Recognition of a Microviridae nonstructural protein by an antibody Fv

A surface that mixes positive charge with aromatic and aliphatic side chains poses a double problem: a binder must bury the nonpolar groups while leaving the polar ones with partners or with water. The target here, a nonstructural protein from an unclassified member of the Microviridae (possibly a single domain of it), presented such a surface across several strands and loops. All structures were computed, and every effect on binding was judged from a model of the interface rather than measured.

Target sequence: MSLLLGLKCVRKFGPDPKQGFIVKQLTRDYVRVCFLTPNIKDLFGDPIRTYCNCAIDNLEIDYTSYVDIRAY

Starting antibody: VH: EVQLVESGGGLVQPGGSLRLSCAASGFTIGYYPMHWVRQAPGKGLEWVASIDRYGSEISYADSVKGRFTISADTSKNTAYLQMNSLRAEDTAVYYCARTDYSTSDSSGRLILSSYWGQGTLVTVSS VL: DIQMTQSPSSLSASVGDRVTITCRASQSIGDELAWYQQKPGKAPKLLIYSASYLQSGVPSRFSGSRSGTDFTLTISSLQPEDFATYYCQQELFPYTFGQGTKVEIK

This is the structural model for those sequences.
Amino acid sequence: MSLLLGLKCVRKFGPDPKQGFIVKQLTRDYVRVCFLTPNIKDLFGDPIRTYCNCAIDNLEIDYTSYVDIRAY
Amino acid sequence: EVQLVESGGGLVQPGGSLRLSCAASGFTIGYYPMHWVRQAPGKGLEWVASIDRYGSEISYADSVKGRFTISADTSKNTAYLQMNSLRAEDTAVYYCARTDYSTSDSSGRLILSSYWGQGTLVTVSS
Amino acid sequence: DIQMTQSPSSLSASVGDRVTITCRASQSIGDELAWYQQKPGKAPKLLIYSASYLQSGVPSRFSGSRSGTDFTLTISSLQPEDFATYYCQQELFPYTFGQGTKVEIK
């Protein structure tokens, strides 16, 4: 269940899929994904963060890449 | 101040078409997911369509799939719902909404942001 | 799709009453449930998100809780401005709503 935390992923569908990383297991079949917007910064210079409560089946997961999610 | 303003509703015959617009201010529409939610007179809320950030994911309720198209134009900061092959059961007030977890409270906990327009009425009647 | 079954469909209550409204999810949704209030002719207003967290500006008489797939909205002491229709909405994508509960003045 928690084995997915920190893994990079993209959504499978859409004309311009964005890379994100898994920050929380919500249910057996759903995770929360954090997307960073590298061209847009908040007041502290950090990329804008947005989140999706996504079905795992709609994700292409990179099982070889981890992000440190402790700040997310 | 975040504001959403719907327009384009009206009276249309069955089989006809309308395009609804949702003009956004106070944020850039391409960075946030946008939704259309409708409400038939005297009835409950029904999710219709969503367009994700940058248009990377688009989804439709089964009841409208193949007939409705959601889109966004970032240069006009406006989302659209193109409605074709309209039916009497599509009669509703149509709301656009921005609903996302892009904000944190002082403890770092994610807050659900929820902004809704005031709706635009679509009546499909012969 | 995740179906939300909301009950009751309507209720009548007096100012000062304790009111409870329930939603059941057709499958596990964790804490991912929101409650909305809607008054006639107005857009829905978010009251509670993530099952139990009060949105800013919402009076503390509103509260939410979860037991498994059952979710409850409680108004501890009903006020005149609370007569409205209430909807639950599961926050997993794609969104689905309960059918609504109309709270009427007795």

Residues are numbered sequentially along each chain, not by an antibody convention. Each mutant was built on and compared with the baseline, the best design up to that point.

(1) With heavy-chain Tyr54Trp and Ser56Phe and light-chain Gly30His and Glu91Asp, predicted affinity fell. The mutant could not be placed reliably on the target. Heavy-chain Ser56 had skimmed the target loop from Gly14 to Lys18, and Tyr54 had grazed target Thr37. Larger rings may have crowded these margins, although the light-chain substitutions could also have contributed.

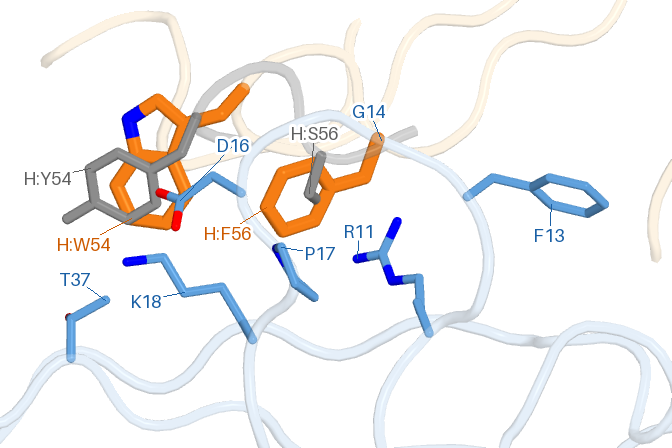
Heavy-chain Ser56Phe and Tyr54Trp near target Asp16, Pro17 and Thr37, with old side chains in gray, new ones in orange and target residues in blue. Here and below, any dashes link polar atoms that lie close in one sampled model; the text follows the consensus of the predictions, so the two can differ.

(2) Carrying heavy-chain Tyr31Pro and Glu57Gln and light-chain Leu92Tyr and Phe93Asp, the antibody was predicted to bind less readily. No dependable pose emerged. The substitutions disturbed heavy-chain Tyr31 against target Ile40, the salt bridge from heavy-chain Glu57 to target Arg11, and the light-chain segment beside target Tyr30 and Asn53. Their effects could not be separated.

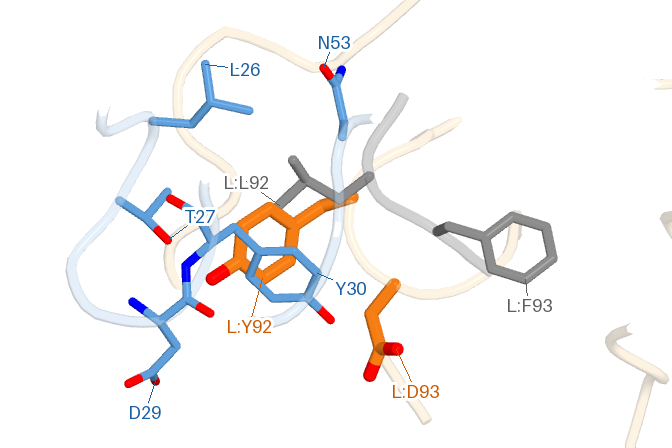
Light-chain Leu92Tyr and Phe93Asp, overlaid on the baseline pose near target Tyr30 and Asn53.

(3) With heavy-chain Tyr101Arg and light-chain Leu92Pro, computed binding went down, and the arrangement of the complex became uncertain. The original residues had rested against target Tyr51 and Tyr30, respectively. Arginine brought positive charge toward an already basic region, while proline may have distorted a light-chain loop that hydrogen-bonded through its backbone.

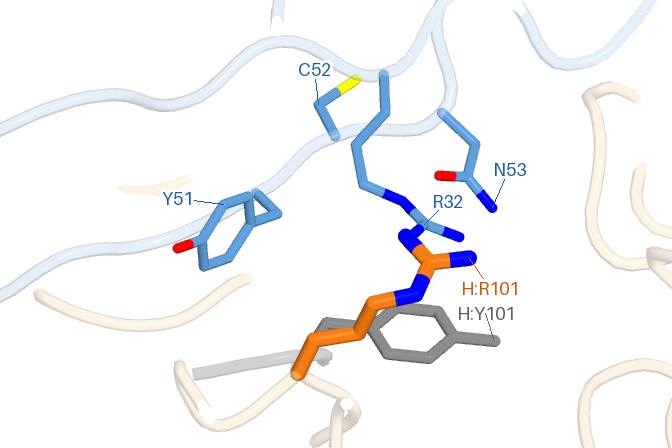
Heavy-chain Tyr101Arg, overlaid on the baseline pose near target Arg32, Tyr51 and Asn53.

(4) When heavy-chain Tyr54Asp, Glu57Asp and Tyr101Phe and light-chain Leu92Asp were introduced, modelled affinity dropped. The model settled on no clear binding mode. Phenylalanine preserved a ring at heavy-chain 101, but the shorter acid at 57 may have fallen short of target Arg11, and a carboxylate was probably a poor replacement for leucine against target Tyr30.

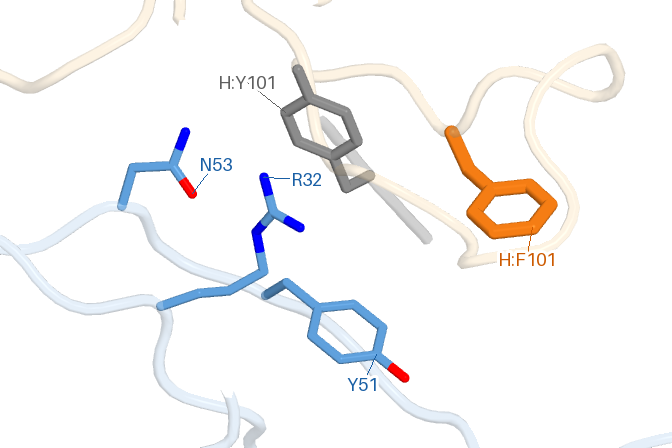
Heavy-chain Tyr101Phe, overlaid on the baseline pose near target Arg32, Tyr51 and Asn53.

(5) Heavy-chain Gly55His with light-chain Glu32Lys was predicted to destabilize the complex, leaving no trustworthy pose. Light-chain Glu32 had lain against target Leu26, formed a salt bridge with Arg32 and hydrogen-bonded to Asn53. Reversing its charge plausibly turned attraction into repulsion. Histidine also added bulk where glycine had just reached target Pro15.

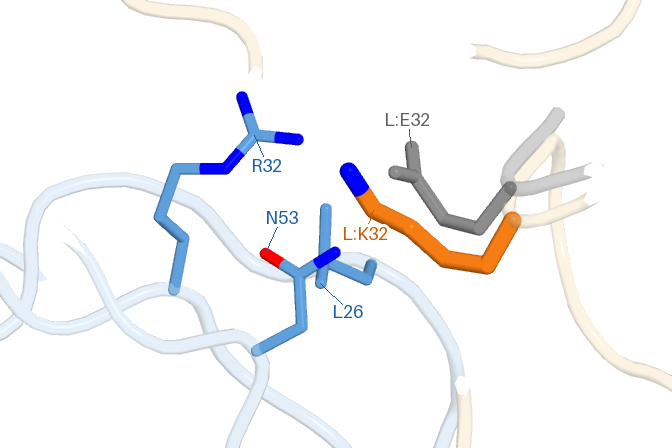
Light-chain Glu32Lys, overlaid on the baseline pose near target Leu26, Arg32 and Asn53.

(6) With heavy-chain Tyr101Thr and light-chain Glu32Lys, affinity was expected to decrease. Again the antibody had no well-defined placement. The recurrence cast further suspicion on lysine facing target Arg32, although threonine also removed the ring that had met target Tyr51.

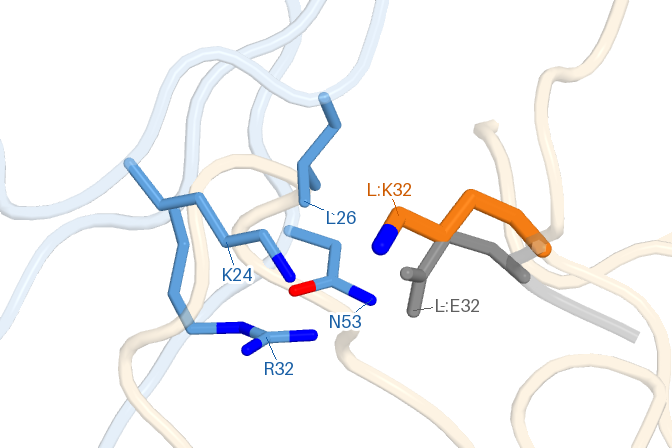
Light-chain Glu32Lys, overlaid on the baseline pose near target Lys24, Leu26, Arg32 and Asn53.

(7) With heavy-chain Asp52Asn and Ser102Gly, predicted affinity declined and the pose became doubtful. Neither original residue had touched the target consistently, so direct contacts did not explain the loss.

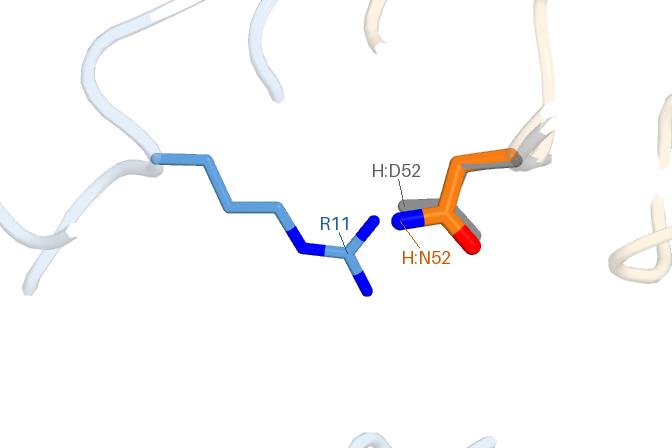
Heavy-chain Asp52Asn, overlaid on the baseline pose near target Arg11.

(8) Bearing heavy-chain Ser102Gly and Leu110Val, the antibody was predicted to bind about as before, and the baseline was retained. Leucine had packed against target Arg32 and Tyr51, whereas valine, like the new glycine, only brushed Tyr51. Light-chain Ile2 also lost its contact with target Tyr30. Tolerance of Ser102Gly here suggested that Asp52Asn had been the costly substitution in the preceding mutant.

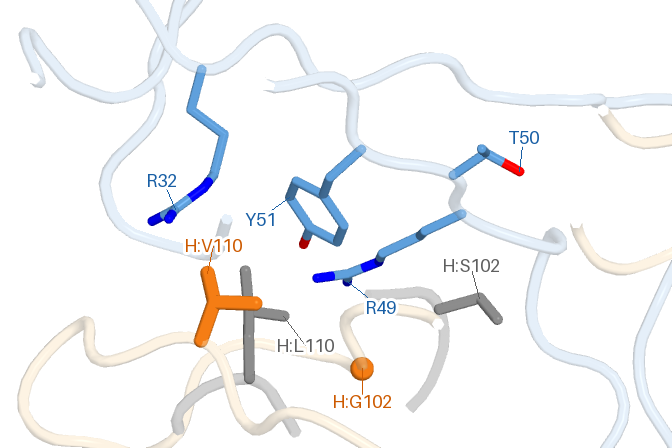
Heavy-chain Leu110Val and Ser102Gly near target Arg32, Arg49 and Tyr51.

(9) With light-chain Ile29Gln and Leu92Phe, computed binding went down, and no convincing complex was found. Isoleucine had only grazed target Thr27, but may have supported its own loop. Phenylalanine kept position 92 nonpolar, so any penalty there probably reflected its shape against target Tyr30.

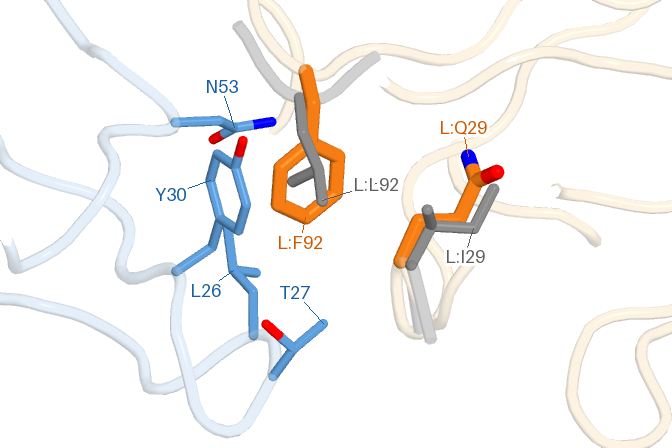
Light-chain Leu92Phe and Ile29Gln near target Leu26, Thr27 and Tyr30.

(10) Once heavy-chain Tyr54Lys, Gly55Tyr, Ser102Arg and Ser104Gly were introduced, modelled affinity fell. The binding geometry remained unresolved. The original residues had made at most glancing contact, with target Thr37 and Pro15. Added positive charge near a basic surface, or a ring in place of glycine, could have been responsible.

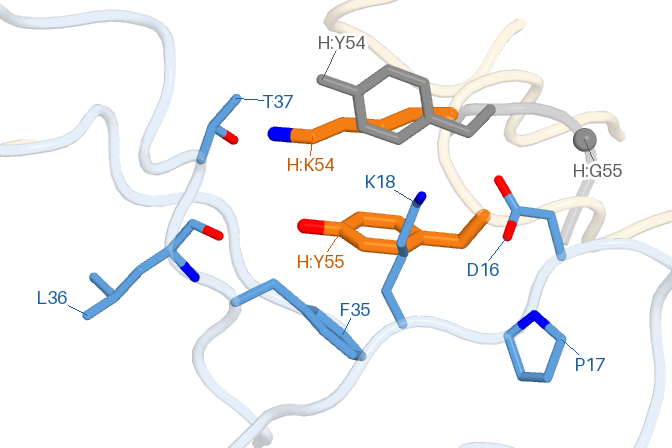
Heavy-chain Gly55Tyr and Tyr54Lys, overlaid on the baseline pose near target Pro17, Lys18, Phe35 and Thr37.

(11) Heavy-chain Tyr54Val, Ser56Gly, Glu57Gln and Leu110Thr were predicted to stabilize the complex greatly, and this mutant became the baseline. The pose shifted. Where tyrosine had grazed target Thr37, valine packed against Phe35 and Thr50. Glycine lay lightly along target Phe13 to Asp16, and glutamine exchanged the Arg11 salt bridge for a hydrogen bond while packing against Arg11 and Phe13. Threonine kept contact with target Arg32 but not Tyr51, and heavy-chain Arg53 lost its hydrogen bond to target Thr37. Smaller side chains may have allowed closer seating, but no substitution earned the credit alone; Glu57Gln had also appeared in the second mutant.

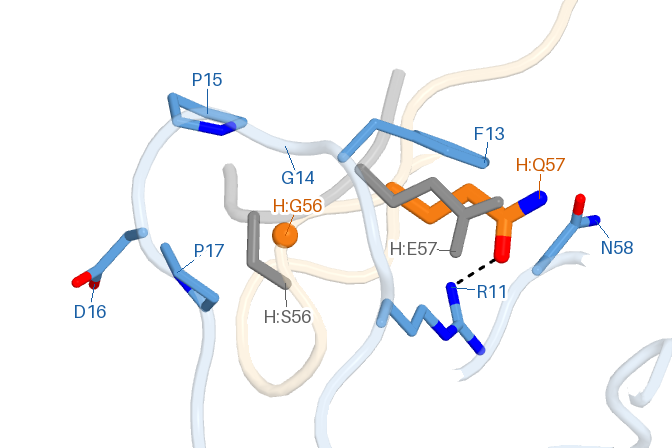
Heavy-chain Glu57Gln and Ser56Gly near target Arg11, Phe13, Pro15 and Asp16.

(12) With heavy-chain Gly56His, Tyr101Ile and Ser102Phe and light-chain Leu92His, affinity was expected to decrease sharply. No credible pose remained. In the new baseline, heavy-chain Tyr101 had packed against target Arg32, Tyr51 and Asn53, and light-chain Leu92 against target Leu26 and Tyr30. Altering both, while enlarging heavy-chain 56 and 102, probably spoiled the fit in several places.

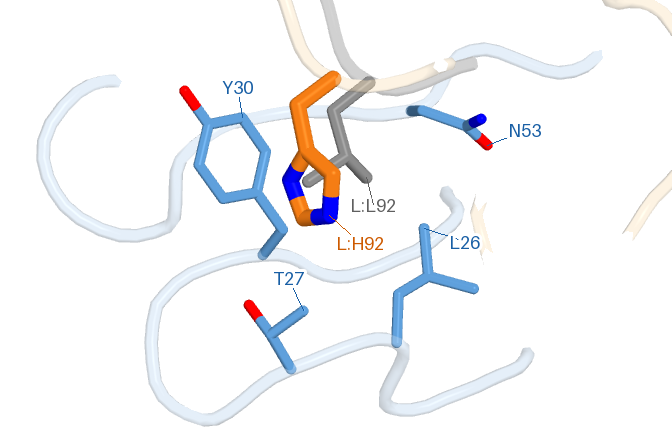
Light-chain Leu92His, overlaid on the baseline pose near target Leu26, Tyr30 and Asn53.

(13) With heavy-chain Tyr31Arg and Gly56Asn, predicted affinity fell steeply, and the model could not position the antibody with confidence. Arginine replaced an aromatic partner of target Ile40 with a charge next to target Lys41. Asparagine restored a side chain beside the target's Phe13 to Asp16 stretch, where room may have been scarce.

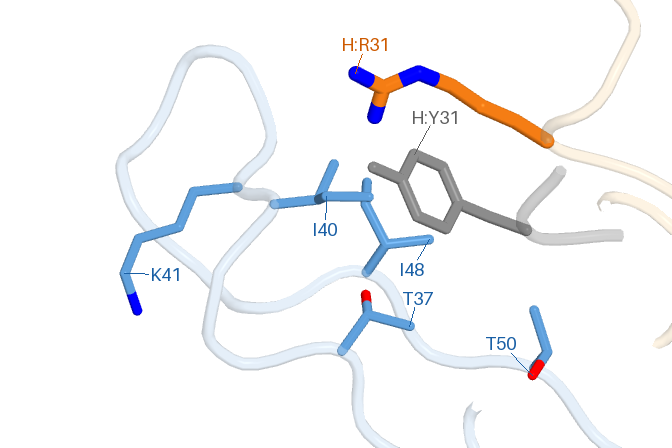
Heavy-chain Tyr31Arg near target Thr37, Ile40, Lys41 and Ile48.

(14) Carrying heavy-chain Thr103Asp and light-chain Glu91Asn, the antibody was predicted to bind more readily, and this mutant became the baseline. Threonine had hydrogen-bonded to target Tyr51 and the Tyr72 backbone, yet aspartate made no persistent contact. Asparagine retained the backbone hydrogen bond from light-chain 91 to target Asn53. As the pose shifted, heavy-chain Asp52 and Tyr101 gained packing against target Thr50. However, Asp52 lost a salt bridge to target Arg11, Tyr101 left target Asn53, and light-chain Leu92 left target Leu26. These exchanges did not clearly account for the gain.

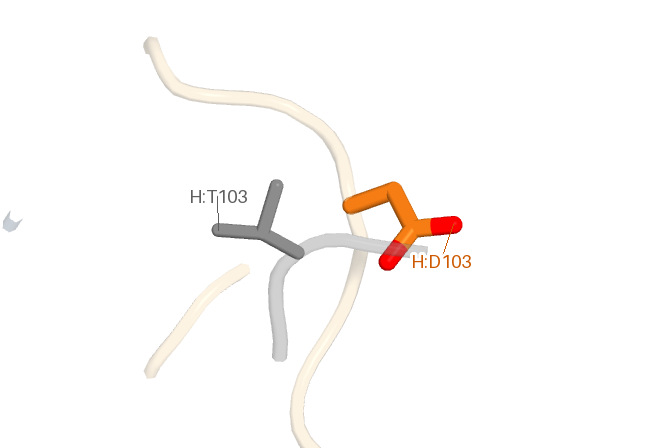
Heavy-chain Thr103Asp in superimposed structures, with no target residue close enough to be drawn.

(15) With light-chain Glu32Val and Phe93Asn, computed binding went down markedly. Valine still touched target Leu26 but gave up the Arg32 salt bridge and Asn53 hydrogen bond. Asparagine bonded to and packed against target Tyr30, but the backbone pairing of position 93 with target Asn53 disappeared. In the shifted pose, heavy-chain Pro33 and Asp52 parted from target Thr50. New heavy-chain contacts with target Arg11, Arg32 and Arg49 apparently did not compensate.

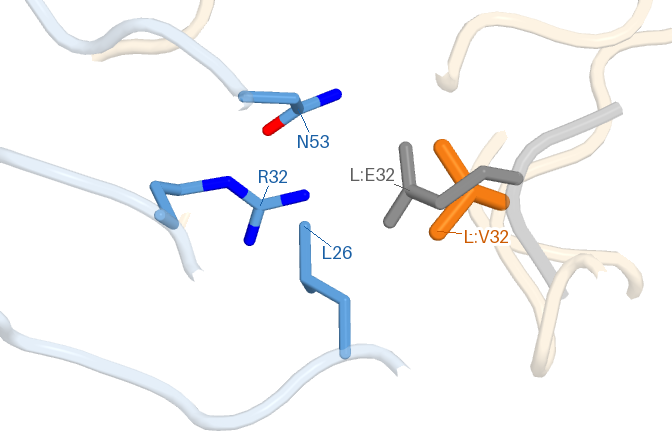
Light-chain Glu32Val near target Leu26, Arg32 and Asn53.

(16) When heavy-chain Tyr101Trp and Arg109Tyr and light-chain Ser28Gly and Gly30Trp were introduced, modelled affinity dropped severely, and no reliable complex emerged. Heavy-chain Arg109 had sat near the like charge of target Arg49, but had also packed against target Tyr51. Any relief of repulsion may have been outweighed by crowding from the tryptophans, one replacing the partner of target Thr50 and Tyr51, the other a glycine beside target Leu26 and Thr27.

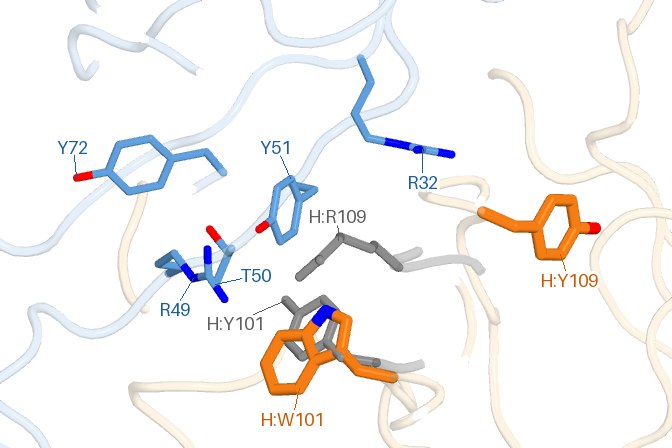
Heavy-chain Tyr101Trp and Arg109Tyr, overlaid on the baseline pose near target Arg49, Thr50 and Tyr51.

The best design overall was the fourteenth mutant, combining heavy-chain Tyr54Val, Ser56Gly, Glu57Gln, Thr103Asp and Leu110Thr with light-chain Glu91Asn. It was predicted to bind far better than the starting antibody, with moderate confidence in its interface.

Final antibody: VH: EVQLVESGGGLVQPGGSLRLSCAASGFTIGYYPMHWVRQAPGKGLEWVASIDRVGGQISYADSVKGRFTISADTSKNTAYLQMNSLRAEDTAVYYCARTDYSDSDSSGRTILSSYWGQGTLVTVSS VL: DIQMTQSPSSLSASVGDRVTITCRASQSIGDELAWYQQKPGKAPKLLIYSASYLQSGVPSRFSGSRSGTDFTLTISSLQPEDFATYYCQQNLFPYTFGQGTKVEIK

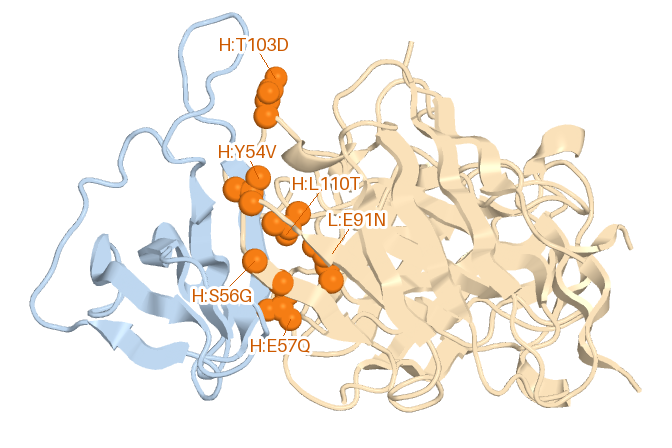
The final complex, with the target in pale blue, the antibody in pale orange and substituted side chains as orange spheres.

Because substitutions always came in groups, preferences at single positions remained inferences. On the heavy chain, the predictions favored tyrosine at 31 against target Ile40 and Ile48, tyrosine at 101 against target Thr50 and Tyr51, and Pro33 and Asp52 beside target Thr50. They also favored compact, nonpolar valine at 54 against target Phe35 to Thr37 and Thr50, glycine at 55 and 56, and a hydrogen-bonding glutamine at 57 facing target Arg11.

On the light chain, they favored glutamate at 32 for target Arg32 and Asn53, leucine at 92 against target Tyr30, and a backbone at 91 and 93 positioned to hydrogen-bond with target Asn53. They disfavored added positive charge, loss of the light-chain 32 carboxylate, and bulkier side chains at heavy-chain 54 to 56 or light-chain 30.